Target, an RHS and YD repeat-containing protein from Desulfonema magnum (possibly a single domain of it): MRMRQRLTLCVTRRSLVTSKSFVHDPNGNVTERADFNNDNIVYEYDENNRLLKKTYPDDSEVSFTYTPTGQRETVTDVRGTTAYVYDLRDRLKEVTNPDNTKISYT

Starting design, a 77-residue minibinder: GITMSAADFLRIAAEVNTLPPADFEAFVREELERIAKESGQTISFSPEQYRMIARMLEAFDLSEIRPGDRLTIRVDQ

The predicted pose of the binder on its target:
């Protein structure tokens, strides 16, 4: 039987080890994050396997949009929208924070 | 698995978040192979597993990581 694959991320912080388990669909997308602390996050994807939304245990959401070439264009959460601008070579040029301040890259 | 610093983890994840999915596997493979060589670790991920790692990095909330953390990535079959 073909099974969904799991990825485990272990975080070691001053000798304390915690882990998070990620469940992937056959296309490699993360569909769920779970650990024994009930930190369950659910992930939704579009028809092109691009991440559209994360839903956290408290029902808060983070959503994403993409450029026509598949690069991340915006991230929206309760604090507002962060926008990413790319140059003609698809290299990150600018990030605009929710408060409209900008970070520029060369 | 592979173990890396918080700085390496965060840098790789930040770059993945600016790439189109078509570039995920190659980028993650190159970065993890470089880290493994520099640290004397042996890794044997398949192309599919590199894509899984990239998707995890894309999905991960980077604010959960603090300076000084050591991160270990394992893929189970």
């Amino acid at each position: 039987m073909r099974m969904r694959q799991r990825l485990t991320l272990c975080v070691t912080r001053r000798s304390l080890v915690t882990s998070k388990s990620f469940v992937h669909d056959p296309n490699g997308n993360v569909t769920e994050r779970a650990d024994f602390n009930n930190d369950n996050i659910v992930y939704e994807y579009d028809e092109n396997n691009r991440l559209l939304k994360k839903t956290y245990p408290d029902d808060s959401e983070v959503s994403f949009t993409y450029t026509p070439t598949g690069q991340r264009e915006t991230v929206t959460d309760v604090r507002g929208t962060t926008a990413y601008v790319y140059d003609l070579r698809d290299r990150l040029k600018e990030v605009t924070n929710p408060d409209n301040t900008k970070i520029s890259y060369t | 698995g592979i173990t890396m610093s918080a700085a390496d983890f965060l840098r790789i994840a930040a770059e993945v978040n600016t790439l189109p999915p078509a570039d995920f596997e190659a980028f993650v493979r190159e970065e993890l192979e470089r880290i493994a060589k520099e640290s004397g670790q042996t890794i044997s991920f398949s192309p599919e597993q590199y894509r899984m790692i990239a998707r995890m990095l894309e999905a991960f909330d980077l604010s959960e990581i603090r300076p000084g953390d050591r991160l270990t990535i394992r893929v189970d079959q």

The site consists of target strands and their neighboring loops. Strand 2 of the binder pairs with the target strand running from R6 to T12, while helix 3 lies across target residues that include L7, F22 and V30. Helix 1 reaches the target loop around Q71.

All structures and binding effects here are computed predictions, not measurements. Each variant is built on, and compared with, the best design so far, called the template. Mutated residues always belong to the binder.

## K37R

K37, in helix 2, has no lasting contact with the target. Would the K37R variant be predicted to lose grip?

No, its predicted grip stays about the same. Arginine makes no lasting contact either, so the swap probably preserves a positive charge away from the interface. The template is unchanged.

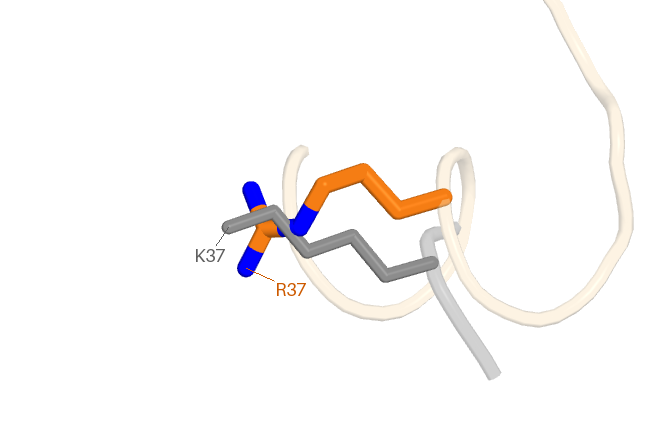
K37R, with no target residue near enough to draw; close-ups show old side chains in gray, new ones in orange and target residues in blue. In every panel, a dashed line is a polar contact in that particular model; the text goes by what most predictions agree on, which may be fewer bonds.

## M52L

M52, in helix 3, rests against target Q5, L7 and H24. Is the M52L variant predicted to bind less or more avidly than the template?

Less avidly, and its position on the target becomes uncertain. Leucine is also hydrophobic, but it is shorter and branched, so it may not follow this surface as flexible methionine does. M52 stays.

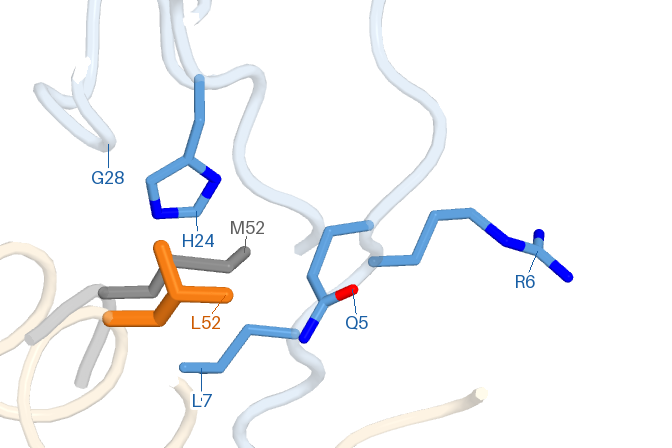
M52L with target Q5, R6, L7, H24 and G28.

## M56F

M56, in helix 3, lies against target L7 and F22. Does M56F improve predicted binding, or is it a liability?

Neither; it is about neutral. The ring keeps both contacts and reaches target L9. Elsewhere, the backbone of binder E58 gains a hydrogen bond to target R72, while binder E48 loses one to target Q5. This hydrophobic patch seems to accept extra bulk without rewarding it, and M56 stays.

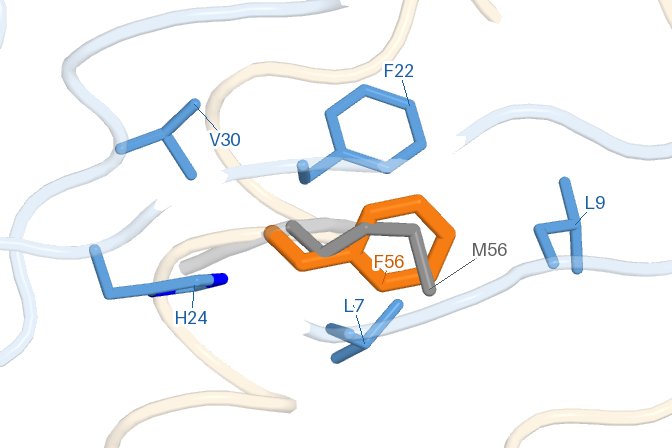
M56F with target L7, L9, F22, H24 and V30.

## E58V and F60V

E58, in helix 3, forms a salt bridge with target R72. F60, in the following loop, nestles against target L9, K20 and F22. Would a variant with E58V and F60V be expected to lose grip?

Yes, its predicted grip loosens, and no reliable placement emerges. Valine can neither pair with a positive charge nor cover as much surface as an aromatic ring, so either mutation could be responsible. Neither is kept.

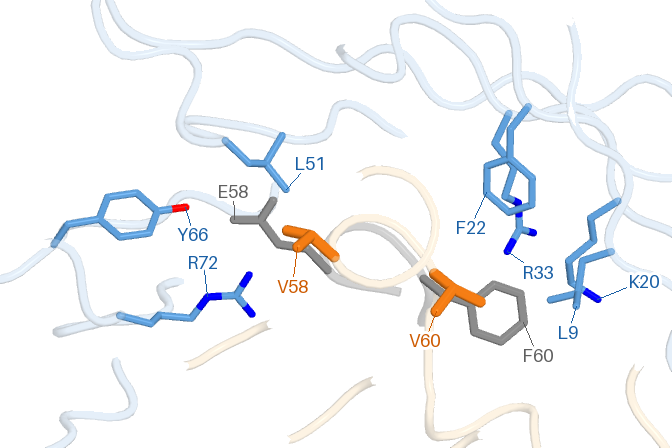
E58V and F60V with target L9, K20, F22, R33, L51 and R72.

## I65Y

Binder loop residue I65 only grazes target V11 and R13. Is the I65Y variant modelled as binding less or more avidly than the template?

Less avidly, with no dependable bound arrangement. Such light contacts do not explain the loss, though tyrosine may crowd the interface or disturb the binder's loop. I65 is retained.

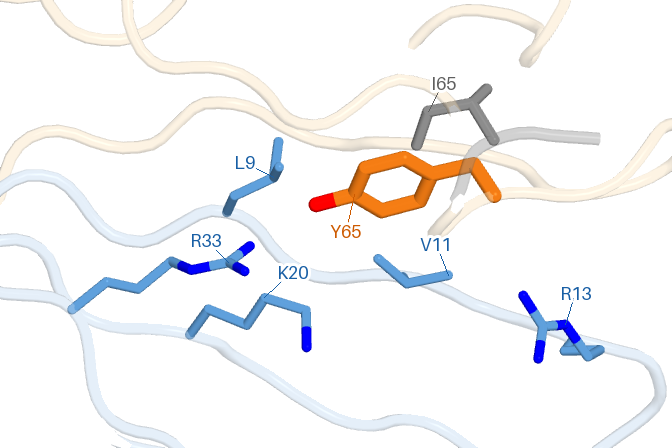
I65Y with target L9, V11, R13, K20 and R33.

## R55L

R55, in helix 3, lies along target G28 and N29, and hydrogen bonds to N29 and to the backbone of target N49. Is R55L predicted to improve binding, or to be a liability?

It is a predicted liability, leaving the binder's placement in doubt. Leucine has no side-chain hydrogen bond donor, so it probably leaves these polar target loops unsatisfied. The template is unchanged.

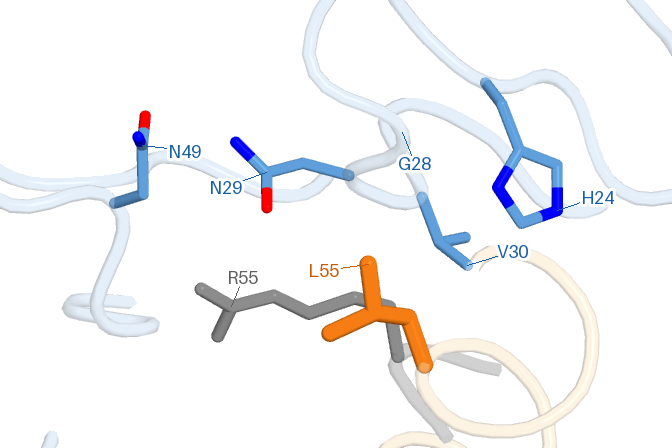
R55L with target H24, G28, N29, V30 and N49.

## R55K

The same arginine, with its contacts to target G28, N29 and N49, now becomes lysine. Would the R55K variant be predicted to lose grip?

No, its predicted grip tightens. Lysine preserves all of those contacts. In addition, binder T18 meets target Y86, and binder E58 touches target L51 and hydrogen bonds through its backbone to target R72. Taken with the leucine result, this suggests that the site needs a long donor, and that a slimmer one lets the binder settle better. R55K enters the template.

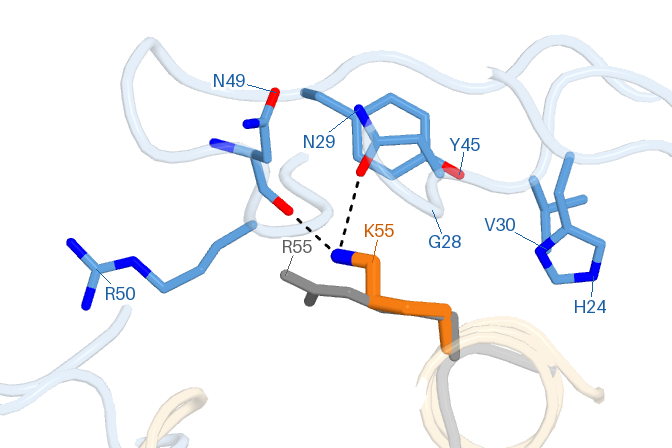
R55K with target H24, G28, N29, V30, Y45, N49 and R50.

## M56A and E58R

M56 covers target L7 and F22. E58 now touches target L51 and hydrogen bonds to its backbone, while its own backbone bonds to target R72. Is the variant with M56A and E58R expected to bind less or more avidly than the template?

Far less avidly, and its position is unresolved. Alanine probably leaves the hydrophobic patch uncovered, while arginine brings a positive charge near target R72. Their effects cannot be separated, and both are dropped.

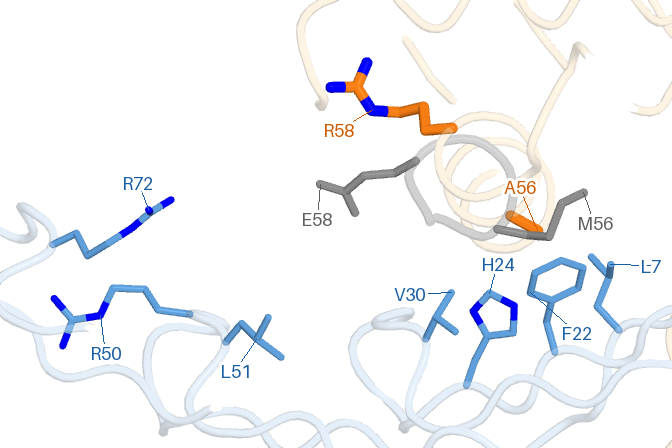
M56A and E58R with target L7, F22, H24, V30, L51 and R72.

## R74F

R74, in strand 2, pairs backbone to backbone with target T8. Does R74F improve computed binding, or is it a liability?

It improves computed binding. The pairing survives and the ring settles against target C10, although binder M52 loses touch with target L7. Phenylalanine suits strands, and the gain plausibly comes from adding hydrophobic contact across the pair. R74F is carried forward.

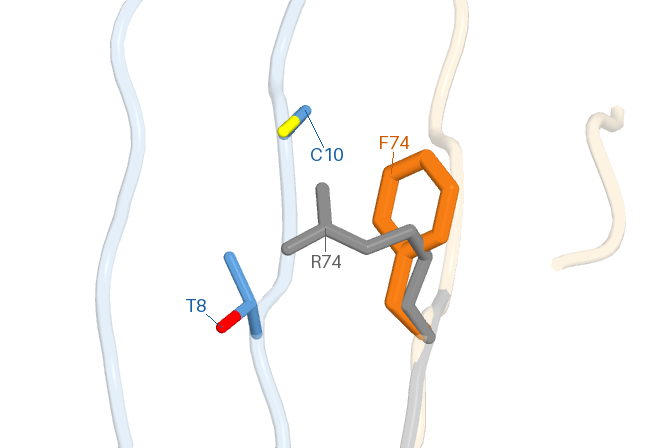
R74F with target T8 and C10.

## E58K and E64D

E58 contacts target L51 and R72. Binder loop residue E64 forms salt bridges with target K20 and R33, and its backbone hydrogen bonds to target R13. Would a variant with E58K and E64D be predicted to lose grip?

Yes, its predicted grip loosens greatly. K58 finds no stable partner, and the shorter D64 keeps target R13 and R33 but misses K20. Binder N17 and T18 lose their links to target R72 and Q71, respectively, although binder K55 gains a hydrogen bond to the backbone of target N27. Charge repulsion at position 58 and lost reach at 64 may both contribute. Neither mutation is kept.

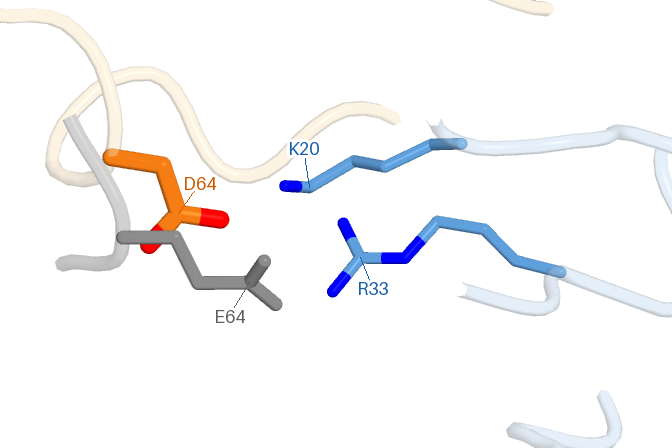
E64D with target K20 and R33.

## V75I

V75, in strand 2, leans on target L7. Is the V75I variant predicted to bind less or more avidly than the template?

About equally avidly. Isoleucine makes the same contact, and its extra methyl group apparently finds nothing more to cover. V75 stays.

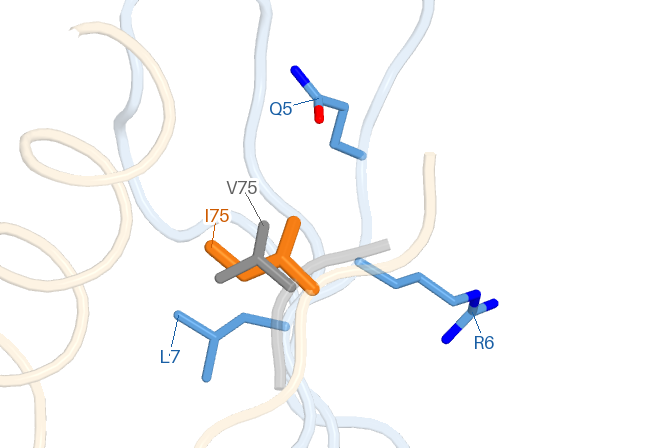
V75I with target Q5, R6 and L7.

## E58R and D76G

E58 still contacts target L51 and R72, while D76, just past strand 2, pairs with the backbone of target R6. Are E58R and D76G together expected to improve binding, or to be a liability?

They are a predicted liability. Glycine keeps the backbone pairing, and binder Q49 gains a hydrogen bond to target Q5, but R58 has no lasting contact. Binder N17 and T18 again let go of target R72 and Q71. That repeat suggests a positive charge at 58 unsettles this region, though glycine's flexibility could also matter. Both are discarded.

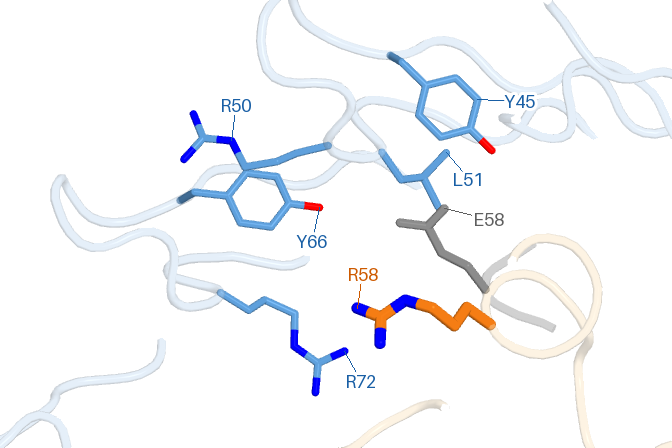
E58R with target Y45, R50, L51, Y66 and R72.

## E58D and R66L

E58 has the same contacts with target L51 and R72, and binder loop residue R66 lies against target R13. Would a variant with E58D and R66L be predicted to lose grip?

No, its predicted grip tightens. D58 gives up target L51 but forms a salt bridge with R72 and keeps the backbone bond to it. L66 still touches target R13, without placing like charges together. Binder K55 loses its packing against target N29, and binder A59 against target Y43. Better charge matching at either mutated position could explain the gain, and both mutations join the template.

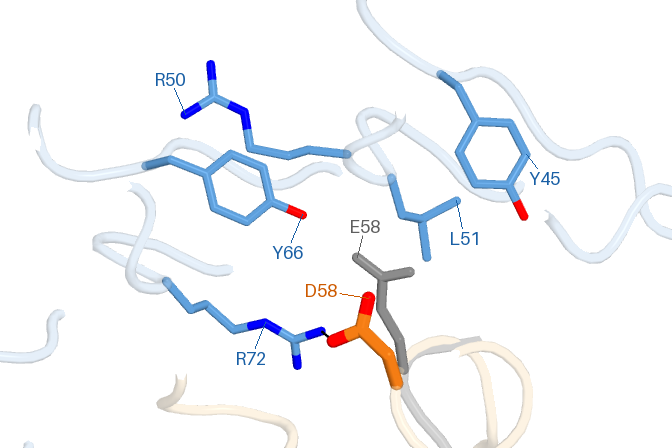
E58D with target Y45, R50, L51, Y66 and R72.

## D76E

D76 holds target R6 through backbone pairing. Is the D76E variant computed to bind less or more avidly than the template?

About equally avidly. Glutamate keeps the pairing and adds nothing, probably because the contact does not involve the side chain. D76 remains.

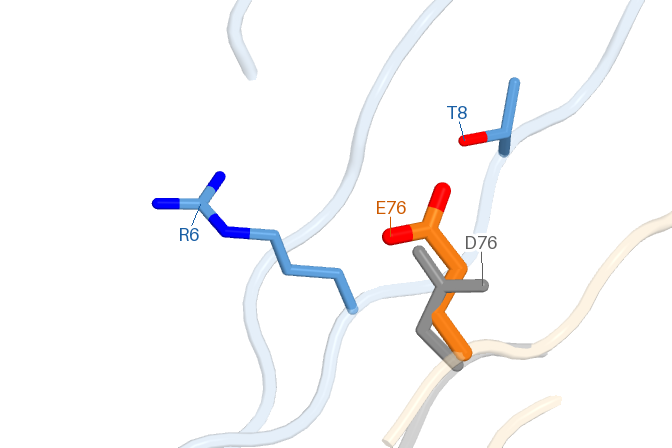
D76E with target R6 and T8.

## P21V and E48Q

P21, in helix 2, touches target R50 and G70. E48, in helix 3, now only brushes target Q5. Do P21V and E48Q improve predicted binding, or are they a liability?

They improve predicted binding greatly. V21 keeps target R50 but not G70, while Q48 hydrogen bonds to target Q5 and the backbone of target P26. Binder K55 and A59 regain their packing against target N29 and Y43, and binder P20 loses touch with target Q71. Unlike glutamate, glutamine can donate a hydrogen bond to a backbone carbonyl, which may help, but replacing a rigid proline could matter too. Both are adopted.

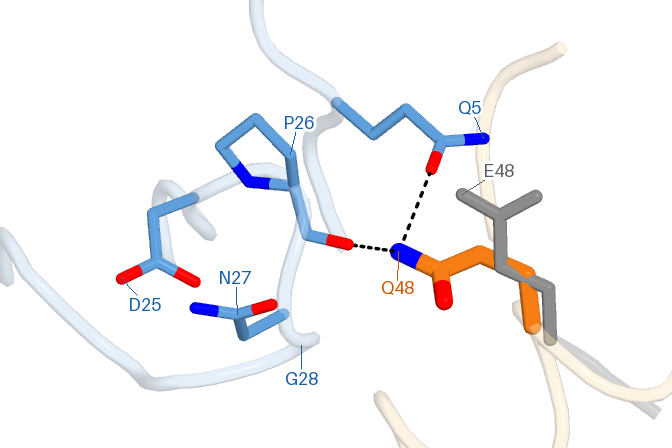
E48Q with target Q5, D25, P26, N27 and G28.

## A59F and D69F

A59, in helix 3, fits against target V30 and Y43, and its backbone hydrogen bonds to target K54. Binder loop residue D69 touches target V11 and forms a salt bridge with target R13. Would a variant with A59F and D69F be expected to lose grip?

Yes, its predicted grip loosens greatly, and no trustworthy placement is found. A ring may not fit where alanine sat, and F69 cannot form the salt bridge. Either could be the cause, and neither is kept.

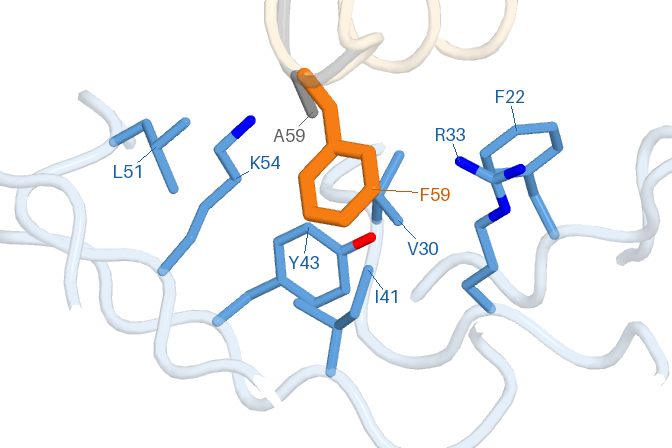
A59F, laid onto the template's pose, with target F22, V30, R33, I41, Y43, L51 and K54.

## The resulting design

The best design carries P21V, E48Q, R55K, E58D, R66L and R74F. It is predicted to bind far better than the starting design, with a confidently modelled interface.

Its sequence is: GITMSAADFLRIAAEVNTLPVADFEAFVREELERIAKESGQTISFSPQQYRMIAKMLDAFDLSEILPGDRLTIFVDQ

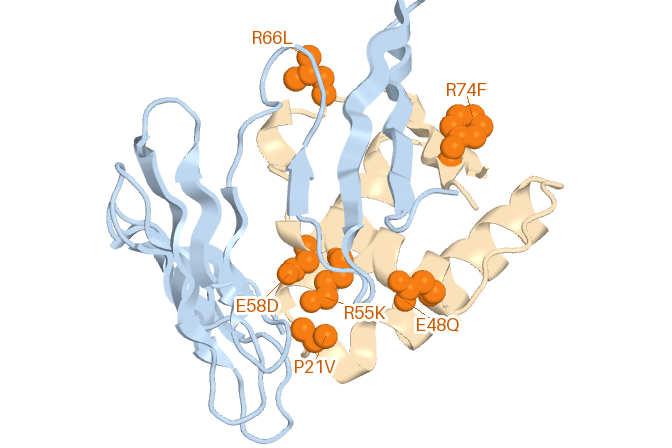
The final complex, with the target in pale blue, the binder in pale orange and side chains that differ from the start as orange spheres.

## What this target wants

The predictions favor a binder strand that pairs with target R6, T8, C10 and T12, with an aromatic side chain at binder position 74 over target C10. Beside it, binder F9, I53, M56, F60, L71, I73 and V75 cover the hydrophobic patch of target L7, L9 and F22. Modest extra bulk at binder positions 56 and 75 is tolerated without benefit, while 52 prefers methionine to leucine.

The target's polar loops favor hydrogen bond donors: lysine at binder position 55 and, probably, glutamine at 48, which was tested only alongside valine at 21. Target R72, K20, R33 and R13 appear to suit acids at binder positions 58, 64 and 69, with an uncharged residue at 66.

The predictions argue against leucine at binder position 55 and tyrosine at 65. Paired mutations also warn, less conclusively, against a positive charge at 58, small side chains at 56 or 60, a shorter acid at 64, and bulky rings at 59 or 69.